Side-chain changes in a minibinder against a Paenibacillus carrier domain-containing protein

The target is a carrier domain-containing protein from Paenibacillus.

Target sequence: MEHEIENKLSQIINQVKGTDAEFCAEDNFIEQLSMDSMDIIQVIVAIQHEFGLDFFGNQIDIDILNEFGRLADYIKQNAVQAPLGSEL

Starting binder sequence: SKMLEEAREFFERMVKKLGKLEKKILKKAGKGFEKEVRIVSKWYDSLEDKEDEFAEFVVKNSESPEELKKLLESIENFLERIFRKVLDAL

A model of the two together, with the target as the first chain:
């Protein structure tokens, strides 16, 4: 419930890298896992699908990606599932 | 397929553009920016060898040629912003 988004985000990142890491809010997961550009692209696309975000279109910058907690907070505040009044 | 060919051609153009930015970063870089330069070089180098993987991934994640174009442009814009942020910090 309170951690559902963090758990799903961790799952996405770990699936892309084939790891089973745990992340604290201040962790820079890109550096922690030595992620390359294809890894990051895959993570962002997966986030967009899982949470209904238009991450690229909103011009979210690397600053949001540098900290696991900031990315999770962005998802919590912007996921399409929250504004579901329609075909949802 | 046409979408795969389109994605490959876009990828080649994107990599050329990012390569020009990387060269500017390397040329302008001083000792105090080794970490940032290393990140850009790693991401550029890892991307160069990934044309087929990239094309298959973006096509798999697009339901139409229009969606493919939007996804390709979004990815390019994202990577270009990162490289330019590094260049602007120099």
């Amino acid at each position: 419930m309170e951690h559902e988004i963090e758990n799903k985000l961790s799952q996405i990142i770990n699936q892309v890298k084939g790891t089973d890491a745990e992340f604290c809010a201040e962790d820079n997961f890109i550096e922690q896992l030595s992620m390359d550009s294809m890894d990051i692209i895959q993570v962002i696309v997966a986030i967009q699908h899982e949470f209904g975000l238009d991450f690229f279109g909103n011009q979210i910058d690397i600053d949001i990606l540098n900290e696991f907690g900031r990315l999770a907070d962005y998802i919590k505040q912007n996921a399409v599932q929250a504004p579901l009044g329609s075909e949802l | 397929s046409k979408m795969l060919e389109e994605a490959r051609e876009f990828f080649e153009r994107m990599v050329k553009k990012l390569g020009k930015l990387e060269k500017k970063i390397l040329k302008k870089a001083g000792k105090g920016f080794e970490k940032e330069v290393r990140i850009v070089s790693k991401w550029y180098d890892s991307l160069e060898d990934k044309e087929d993987e990239f094309a298959e991934f973006v096509v798999k994640n697009s339901e139409s040629p229009e969606e493919l174009k939007k996804l390709l442009e979004s990815i390019e814009n994202f990577l270009e912003r990162i490289f330019r942020k590094v260049l602007d910090a120099l």

All structures and binding outcomes described here are computed predictions, not measurements.

The first design changes the starting binder by p.Phe57Tyr/p.Ile75Val/p.Phe78His/p.Leu79Met and gives a large predicted loss. In the starting binder, Phe57 on helix 2 rests against target Met38, Ile41, Gln42 and Val45. On helix 3, Ile75 meets target Ile41 and Phe56, while Phe78 lies among target Ile40, Ile44, Phe56 and Leu65. The variant has no reliable pose, possibly because more polar rings and a shorter valine suit this hydrophobic surface poorly.

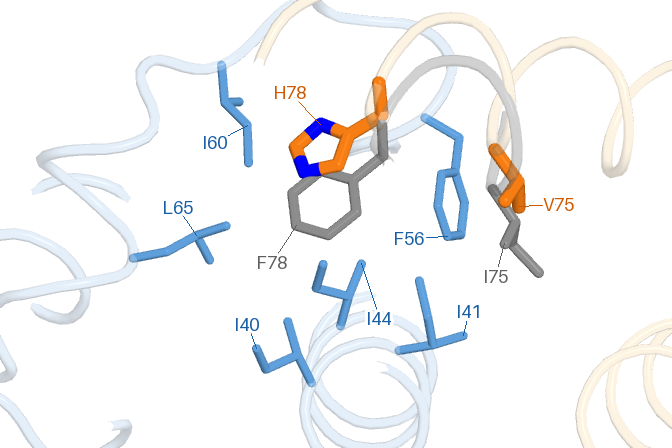
Binder changes p.Ile75Val/p.Phe78His, with old side chains in gray, new ones in orange, and target residues including Ile41, Ile44 and Phe56 in blue. The close-ups each come from a single predicted structure, whose polar contacts are dashed; the text goes by what most predictions agree on, which may be fewer bonds.

With p.Leu47Lys/p.Phe57Asn/p.Phe78Trp/p.Lys85Arg, the design is inferior by the score. The binder shifts, and the small, polar Asn57 keeps only target Gln42, giving up the hydrophobic partners of the ring. Trp78 reaches target Ile41 but leaves Ile40 and Leu65, and Arg85 does not preserve the salt bridge from Lys85 to target Asp63. The starting binder remains the current lead.

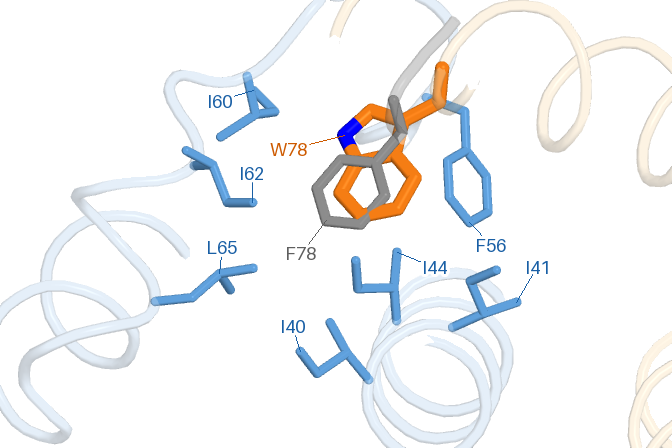
Binder change p.Phe78Trp near target Ile41, Ile44 and Phe56.

The combination p.Glu53Asp/p.Phe78Pro/p.Lys85Arg leaves the score essentially unchanged and is not carried forward. Pro78 trades the hydrophobic cluster for target Phe55. Asp53 settles against target Met38, Arg85 pairs with target Asp61 instead of Asp63, and binder Lys50 gains a salt bridge to target Asp36. These may compensate, although the contacts do not fully explain why a helix-disrupting proline is tolerated.

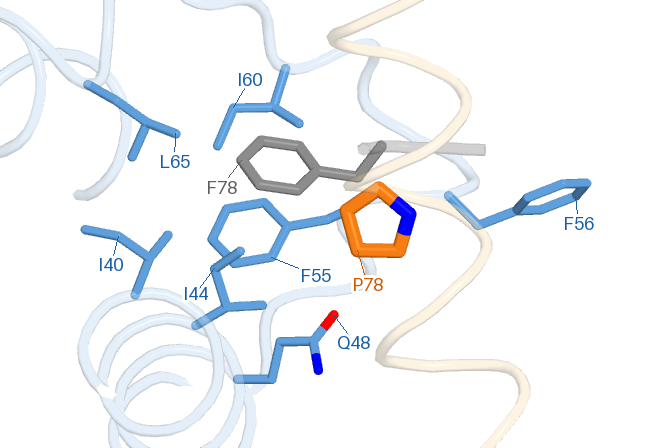
Binder change p.Phe78Pro near target Ile44, Phe55 and Phe56.

A large predicted loss follows p.Leu47Val/p.Ser74Arg/p.Phe78Leu/p.Lys85Glu. Arg74 adds a salt bridge to target Asp54, but Leu78 retains only target Phe56 from the former cluster. Glu85 forfeits the bridge to target Asp63 and brings a like charge toward that acidic region. The thinner packing and the reversed charge plausibly outweigh the new ion pair.

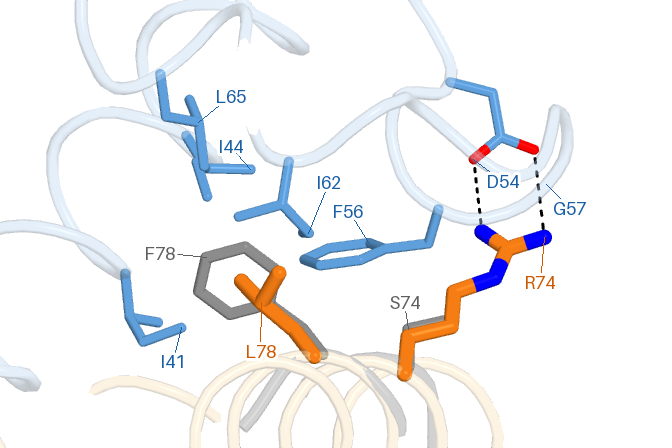
Binder changes p.Ser74Arg/p.Phe78Leu near target Ile44, Asp54 and Phe56.

The design p.Lys42Val/p.Glu53Arg/p.Leu71Glu/p.Phe78Tyr is far inferior by the score, and its placement on the target is uncertain. Valine cannot supply the hydrogen bond that binder Lys42 donates to the backbone of target Ser34. Glu71 introduces a charge where leucine grazes target Val45 and Phe56, and Tyr78 adds a hydroxyl to a nonpolar site. Any of these could contribute.

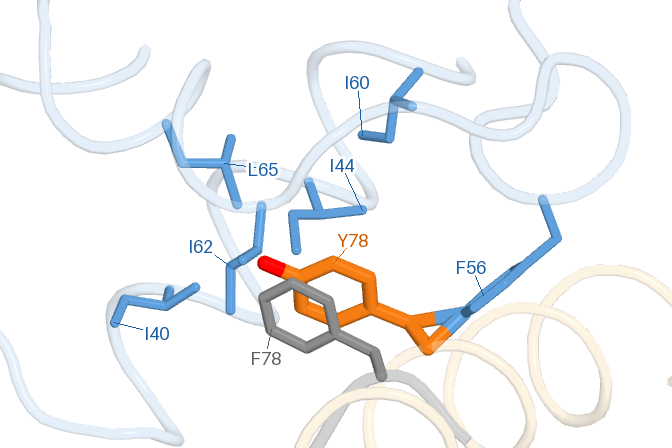
Binder change p.Phe78Tyr near target Ile40, Ile44, Phe56 and Leu65.

For p.Ser46Tyr/p.Lys50Gly/p.Leu71Met/p.Phe78Leu, the result is a large predicted loss, with no dependable pose. In the current lead, the small Ser46 sits against target Asp36 and hydrogen-bonds to target Ser37, so a tyrosine may not fit. Gly50 could also weaken binder helix 2, and Leu78 offers less surface than the ring it replaces.

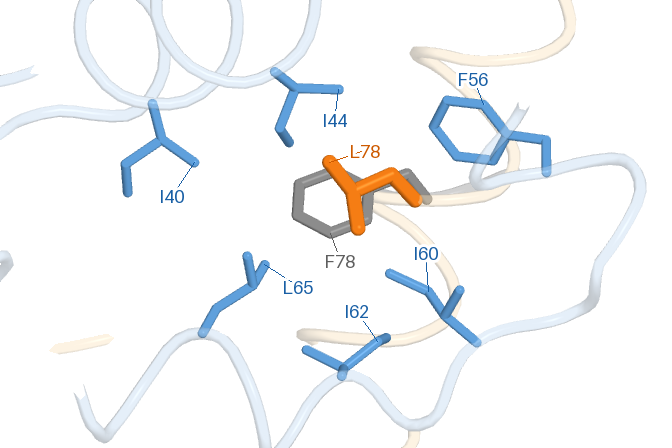
Binder change p.Phe78Leu near target Ile40, Ile44, Phe56 and Leu65.

Introducing p.Asn61Ser/p.Leu71Arg/p.Arg81Gln/p.Lys85Arg makes the design far inferior by the score. Ser61 loosens the contact with target Val45, which the charged Arg71 now meets. Gln81 keeps the backbone hydrogen bond to target Ile60 but drops the one to Gln59. Arg85 bridges both target Asp61 and Asp63, so the contacts do not readily account for the size of the loss.

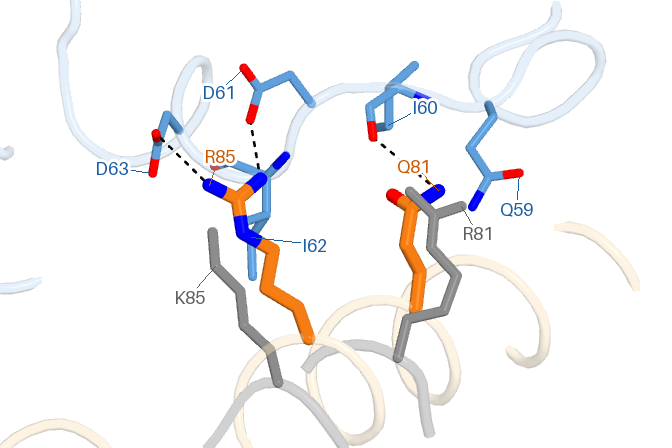
Binder changes p.Arg81Gln/p.Lys85Arg beside target Gln59, Ile60, Asp61 and Asp63.

The set p.Leu47Ile/p.Lys50Arg/p.Phe54Ile/p.Phe78Tyr yields a predicted loss. Ile47 packs against target Ser37, Arg50 pairs with target Asp36, and Ile54 still meets target Met38 and Ile41. However, Tyr78 exchanges target Phe56 for Ile62, and binder Lys35 loses its salt bridge to target Glu31. These departures, or the missing ring at binder position 54, may be responsible.

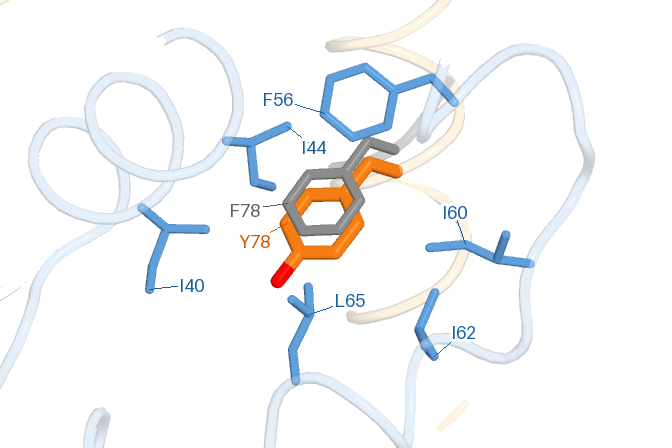
Binder change p.Phe78Tyr near target Ile44, Phe56, Ile62 and Leu65.

The design p.Leu47Ser/p.Phe57Trp/p.Ile75Leu shows a large predicted loss and cannot be placed with confidence. Binder Phe57 and Ile75 both contact target Ile41 in the current lead, and a larger ring and a differently branched chain may disturb that fit. Leu47 only brushes target Ser37, but replacing it with serine could affect the binder's own packing.

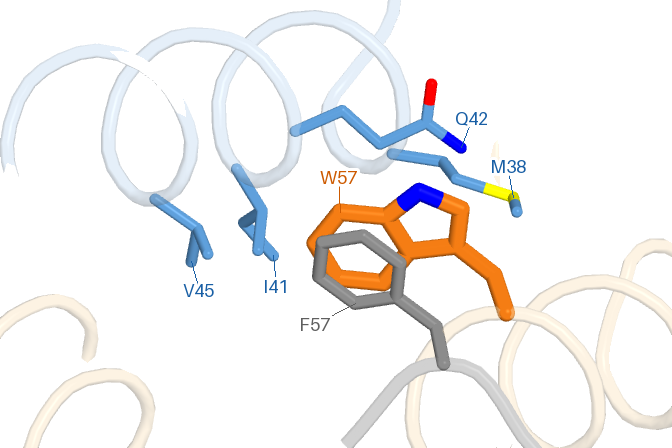
Binder change p.Phe57Trp near target Met38, Ile41, Gln42 and Val45.

With p.Ile39Gln/p.Glu53Val/p.Phe54Tyr, the design is superior by the score and becomes the current lead. Tyr54 preserves the packing on target Met38 and Ile41 and adds hydrogen bonds to target Ser37 and the Met38 backbone. Val53 gives target Met38 a nonpolar neighbor where glutamate made little contact, while Gln39 only skims target Ile30. Binder Ser46 gains a hydrogen bond to target Asp36 and Lys50 a salt bridge to it, although Phe57 leaves target Ile41. A closer fit at the start of this target helix probably helps, but no single change is isolated.

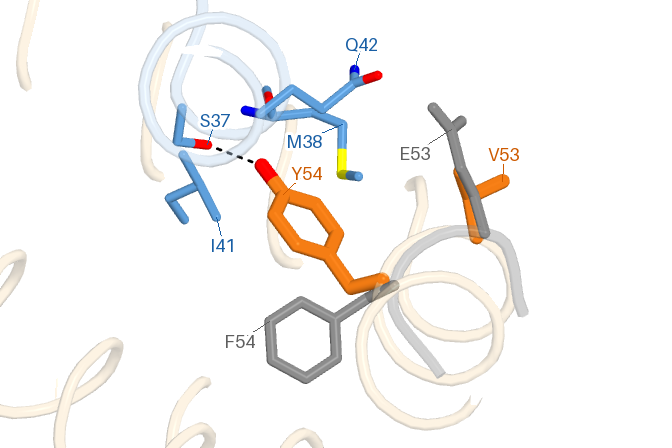
Binder changes p.Glu53Val/p.Phe54Tyr near target Ser37, Met38 and Ile41.

Applied to this new lead, p.Trp43Tyr/p.Ser46Lys/p.Lys50Arg/p.Ile75Met produces a large predicted loss and no settled pose. Binder Trp43 covers target Asp36, Ser37 and Ile40 and hydrogen-bonds to the backbone of target Met35, an arrangement tyrosine may be unable to copy. Lys46 could complement target Asp36 in charge, but may be too long for the space that serine occupies.

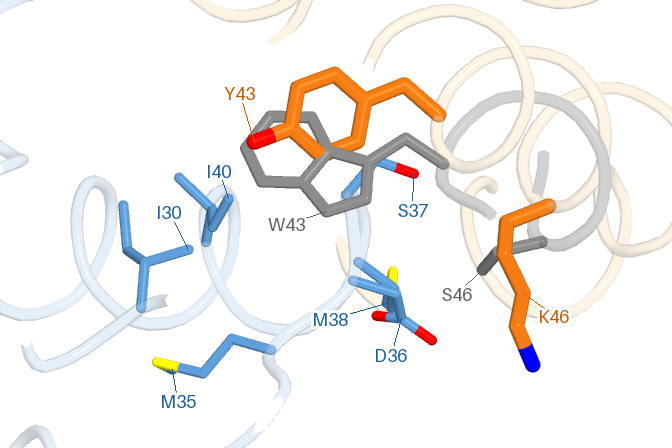
Binder changes p.Trp43Tyr/p.Ser46Lys near target Met35, Asp36, Ser37 and Ile40.

The design p.Lys35Asp/p.Ser46Gln/p.Ile75Trp is far inferior by the score, with an unresolved binding position. Asp35 puts a like charge in place of the lysine that pairs with target Glu31. Gln46 and Trp75 add bulk beside target Asp36 and Ile41, respectively. Both repulsion and crowding are possible causes.

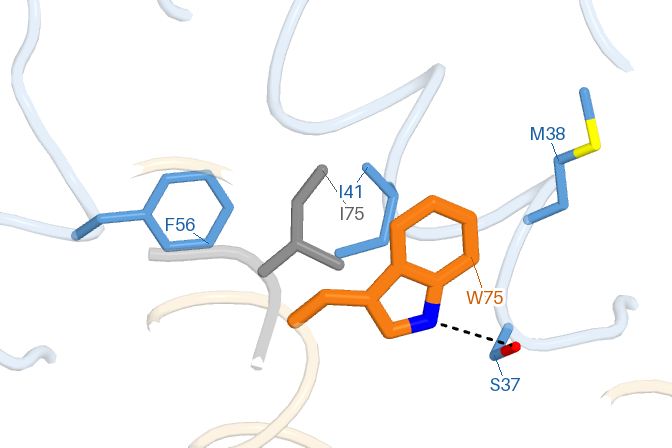
Binder change p.Ile75Trp near target Met38, Ile41 and Phe56.

From p.Leu47Asn/p.Phe57Trp/p.Phe78Val/p.Arg81Lys comes a large predicted loss, again without a trustworthy pose. Valine is probably too short to span target Ile44, Phe56 and Leu65 as binder Phe78 does. Lys81 keeps the positive charge but lacks the branched donor group with which arginine can reach the backbones of both target Gln59 and Ile60.

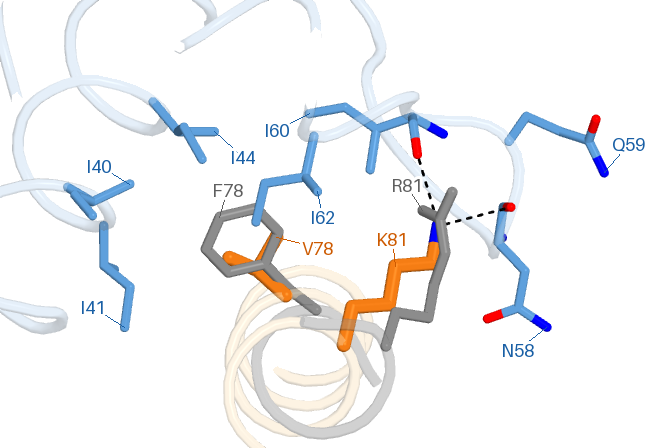
Binder changes p.Phe78Val/p.Arg81Lys near target Ile44, Gln59 and Ile60.

Making p.Leu47Gln/p.Tyr54Glu/p.Leu79Arg leaves the design far inferior by the score, and no clear pose emerges. Glu54 removes the ring that packs and hydrogen-bonds at target Ser37 and Met38. Arg79 replaces a leucine that, like Tyr54, contacts target Ile41. Placing charges against this nonpolar side chain is likely to be costly.

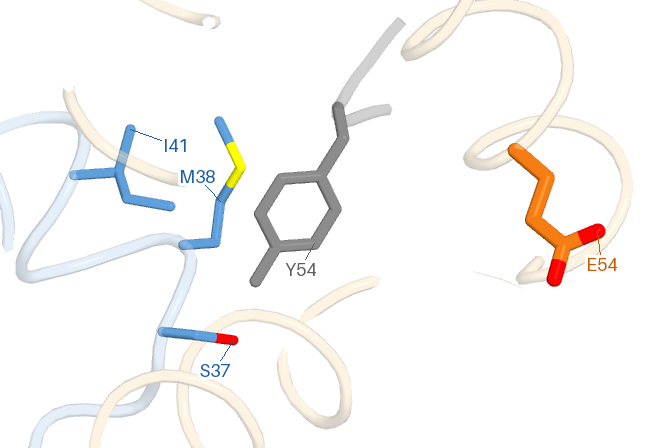
Binder change p.Tyr54Glu, laid onto the earlier design's pose, near target Ser37, Met38 and Ile41.

The combination p.Leu47Gln/p.Ser74Phe/p.Phe78Tyr/p.Lys85Asp registers a large predicted loss and lacks a reliable placement. Binder Ser74 already contacts target Phe56, so Phe74 and Tyr78 may crowd that ring. Asp85, like the earlier glutamate at this position, replaces the salt bridge to target Asp63 with potential repulsion.

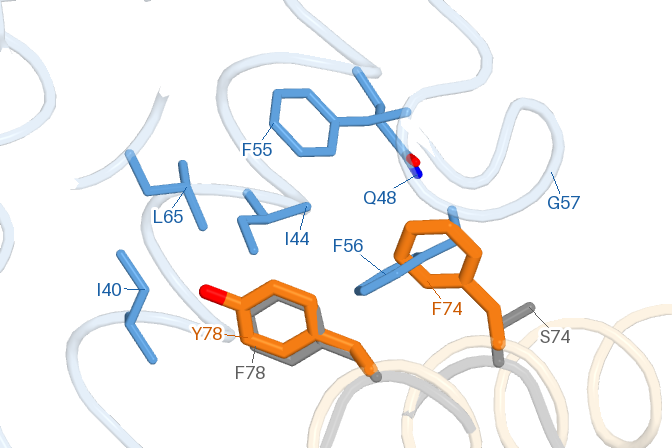
Binder changes p.Ser74Phe/p.Phe78Tyr, laid onto the earlier design's pose, near target Ile44, Phe56 and Leu65.

The design p.Glu36Lys/p.Ser46Ala/p.Lys60Glu/p.Lys85Gln delivers a predicted gain and becomes the current lead. Binder Lys36, replacing a glutamate with no lasting contact, lies against target Ile62 and takes over the salt bridge to target Asp63. Gln85 now hydrogen-bonds to the backbones of target Ile60 and Ile62, while binder Arg81 gives up its backbone bonds. Ala46 stays against target Asp36 without the serine's hydrogen bond, suggesting that small size matters more there than the hydroxyl. Glu60 stays out of the interface, and binder Gln39 gains a hydrogen bond to target Asn66. The new pairing around target Ile62 may explain the gain, which belongs to the changes together.

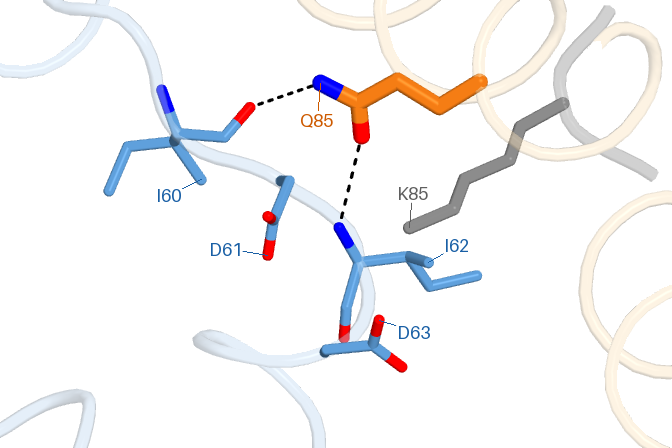
Binder change p.Lys85Gln beside target Ile60, Asp61, Ile62 and Asp63.

With p.Val53Ile/p.Phe57Lys/p.Leu71Phe/p.Val86Ser, the design is far inferior by the score and has no convincing pose. Lys57 substitutes a flexible, charged chain for the ring lying across target Met38, Gln42 and Val45. Ser86 replaces the valine that rests on target Ile62. Losing these nonpolar contacts could explain the result, though the larger Ile53 and Phe71 may also contribute.

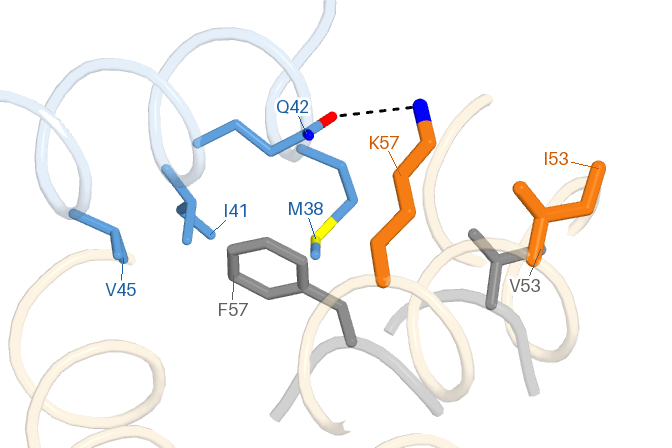
Binder changes p.Val53Ile/p.Phe57Lys near target Met38, Gln42 and Val45.

The best design overall carries p.Ile39Gln/p.Glu53Val/p.Phe54Tyr together with p.Glu36Lys/p.Ser46Ala/p.Lys60Glu/p.Lys85Gln. It is far superior to the starting binder by the score, and its interface is predicted with confidence.

Final binder sequence: SKMLEEAREFFERMVKKLGKLEKKILKKAGKGFEKKVRQVSKWYDALEDKEDVYAEFVVENSESPEELKKLLESIENFLERIFRQVLDAL

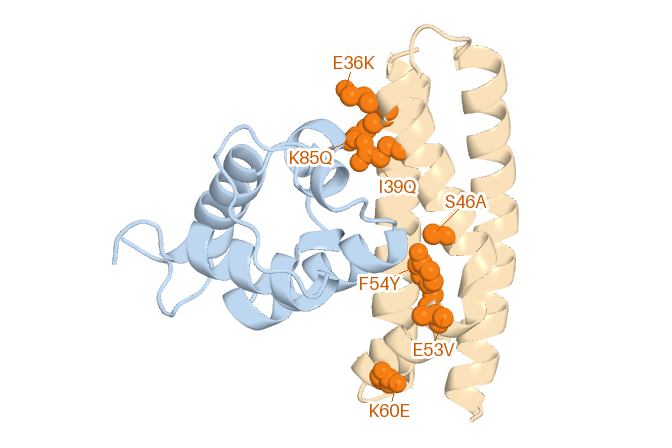
The final complex, with the target in pale blue, the binder in pale orange and side chains that differ from the start as orange spheres.

The predictions favor a binder that covers the target's hydrophobic surface from two helices. On binder helix 2, they favor Trp43 at target Ile30 and Met35 to Ile40, a small nonpolar Val53 and a hydrogen-bonding Tyr54 at target Met38, and Phe57 toward target Val45. On binder helix 3, Ile75 and Phe78 cover target Ile41, Ile44, Phe56 and Leu65, while the nonpolar Ile82 and Val86 meet target Ile62. Around this core, the favored polar pairs are binder Lys36 with target Asp63, Lys50 with target Asp36, Gln39 with target Asn66, Lys42 with the target Ser34 backbone, and Gln85 with the target Ile60 and Ile62 backbones.

The predictions disfavor bulk at binder position 46, acidic residues at 85 and charges against the hydrophobic surface. Every design replacing binder Leu47, Phe57, Leu71 or Ile75 is inferior, as is every one replacing Phe78 apart from the proline design, which only holds level. Because changes always come in groups, these preferences are inferred from patterns and are not established for single residues.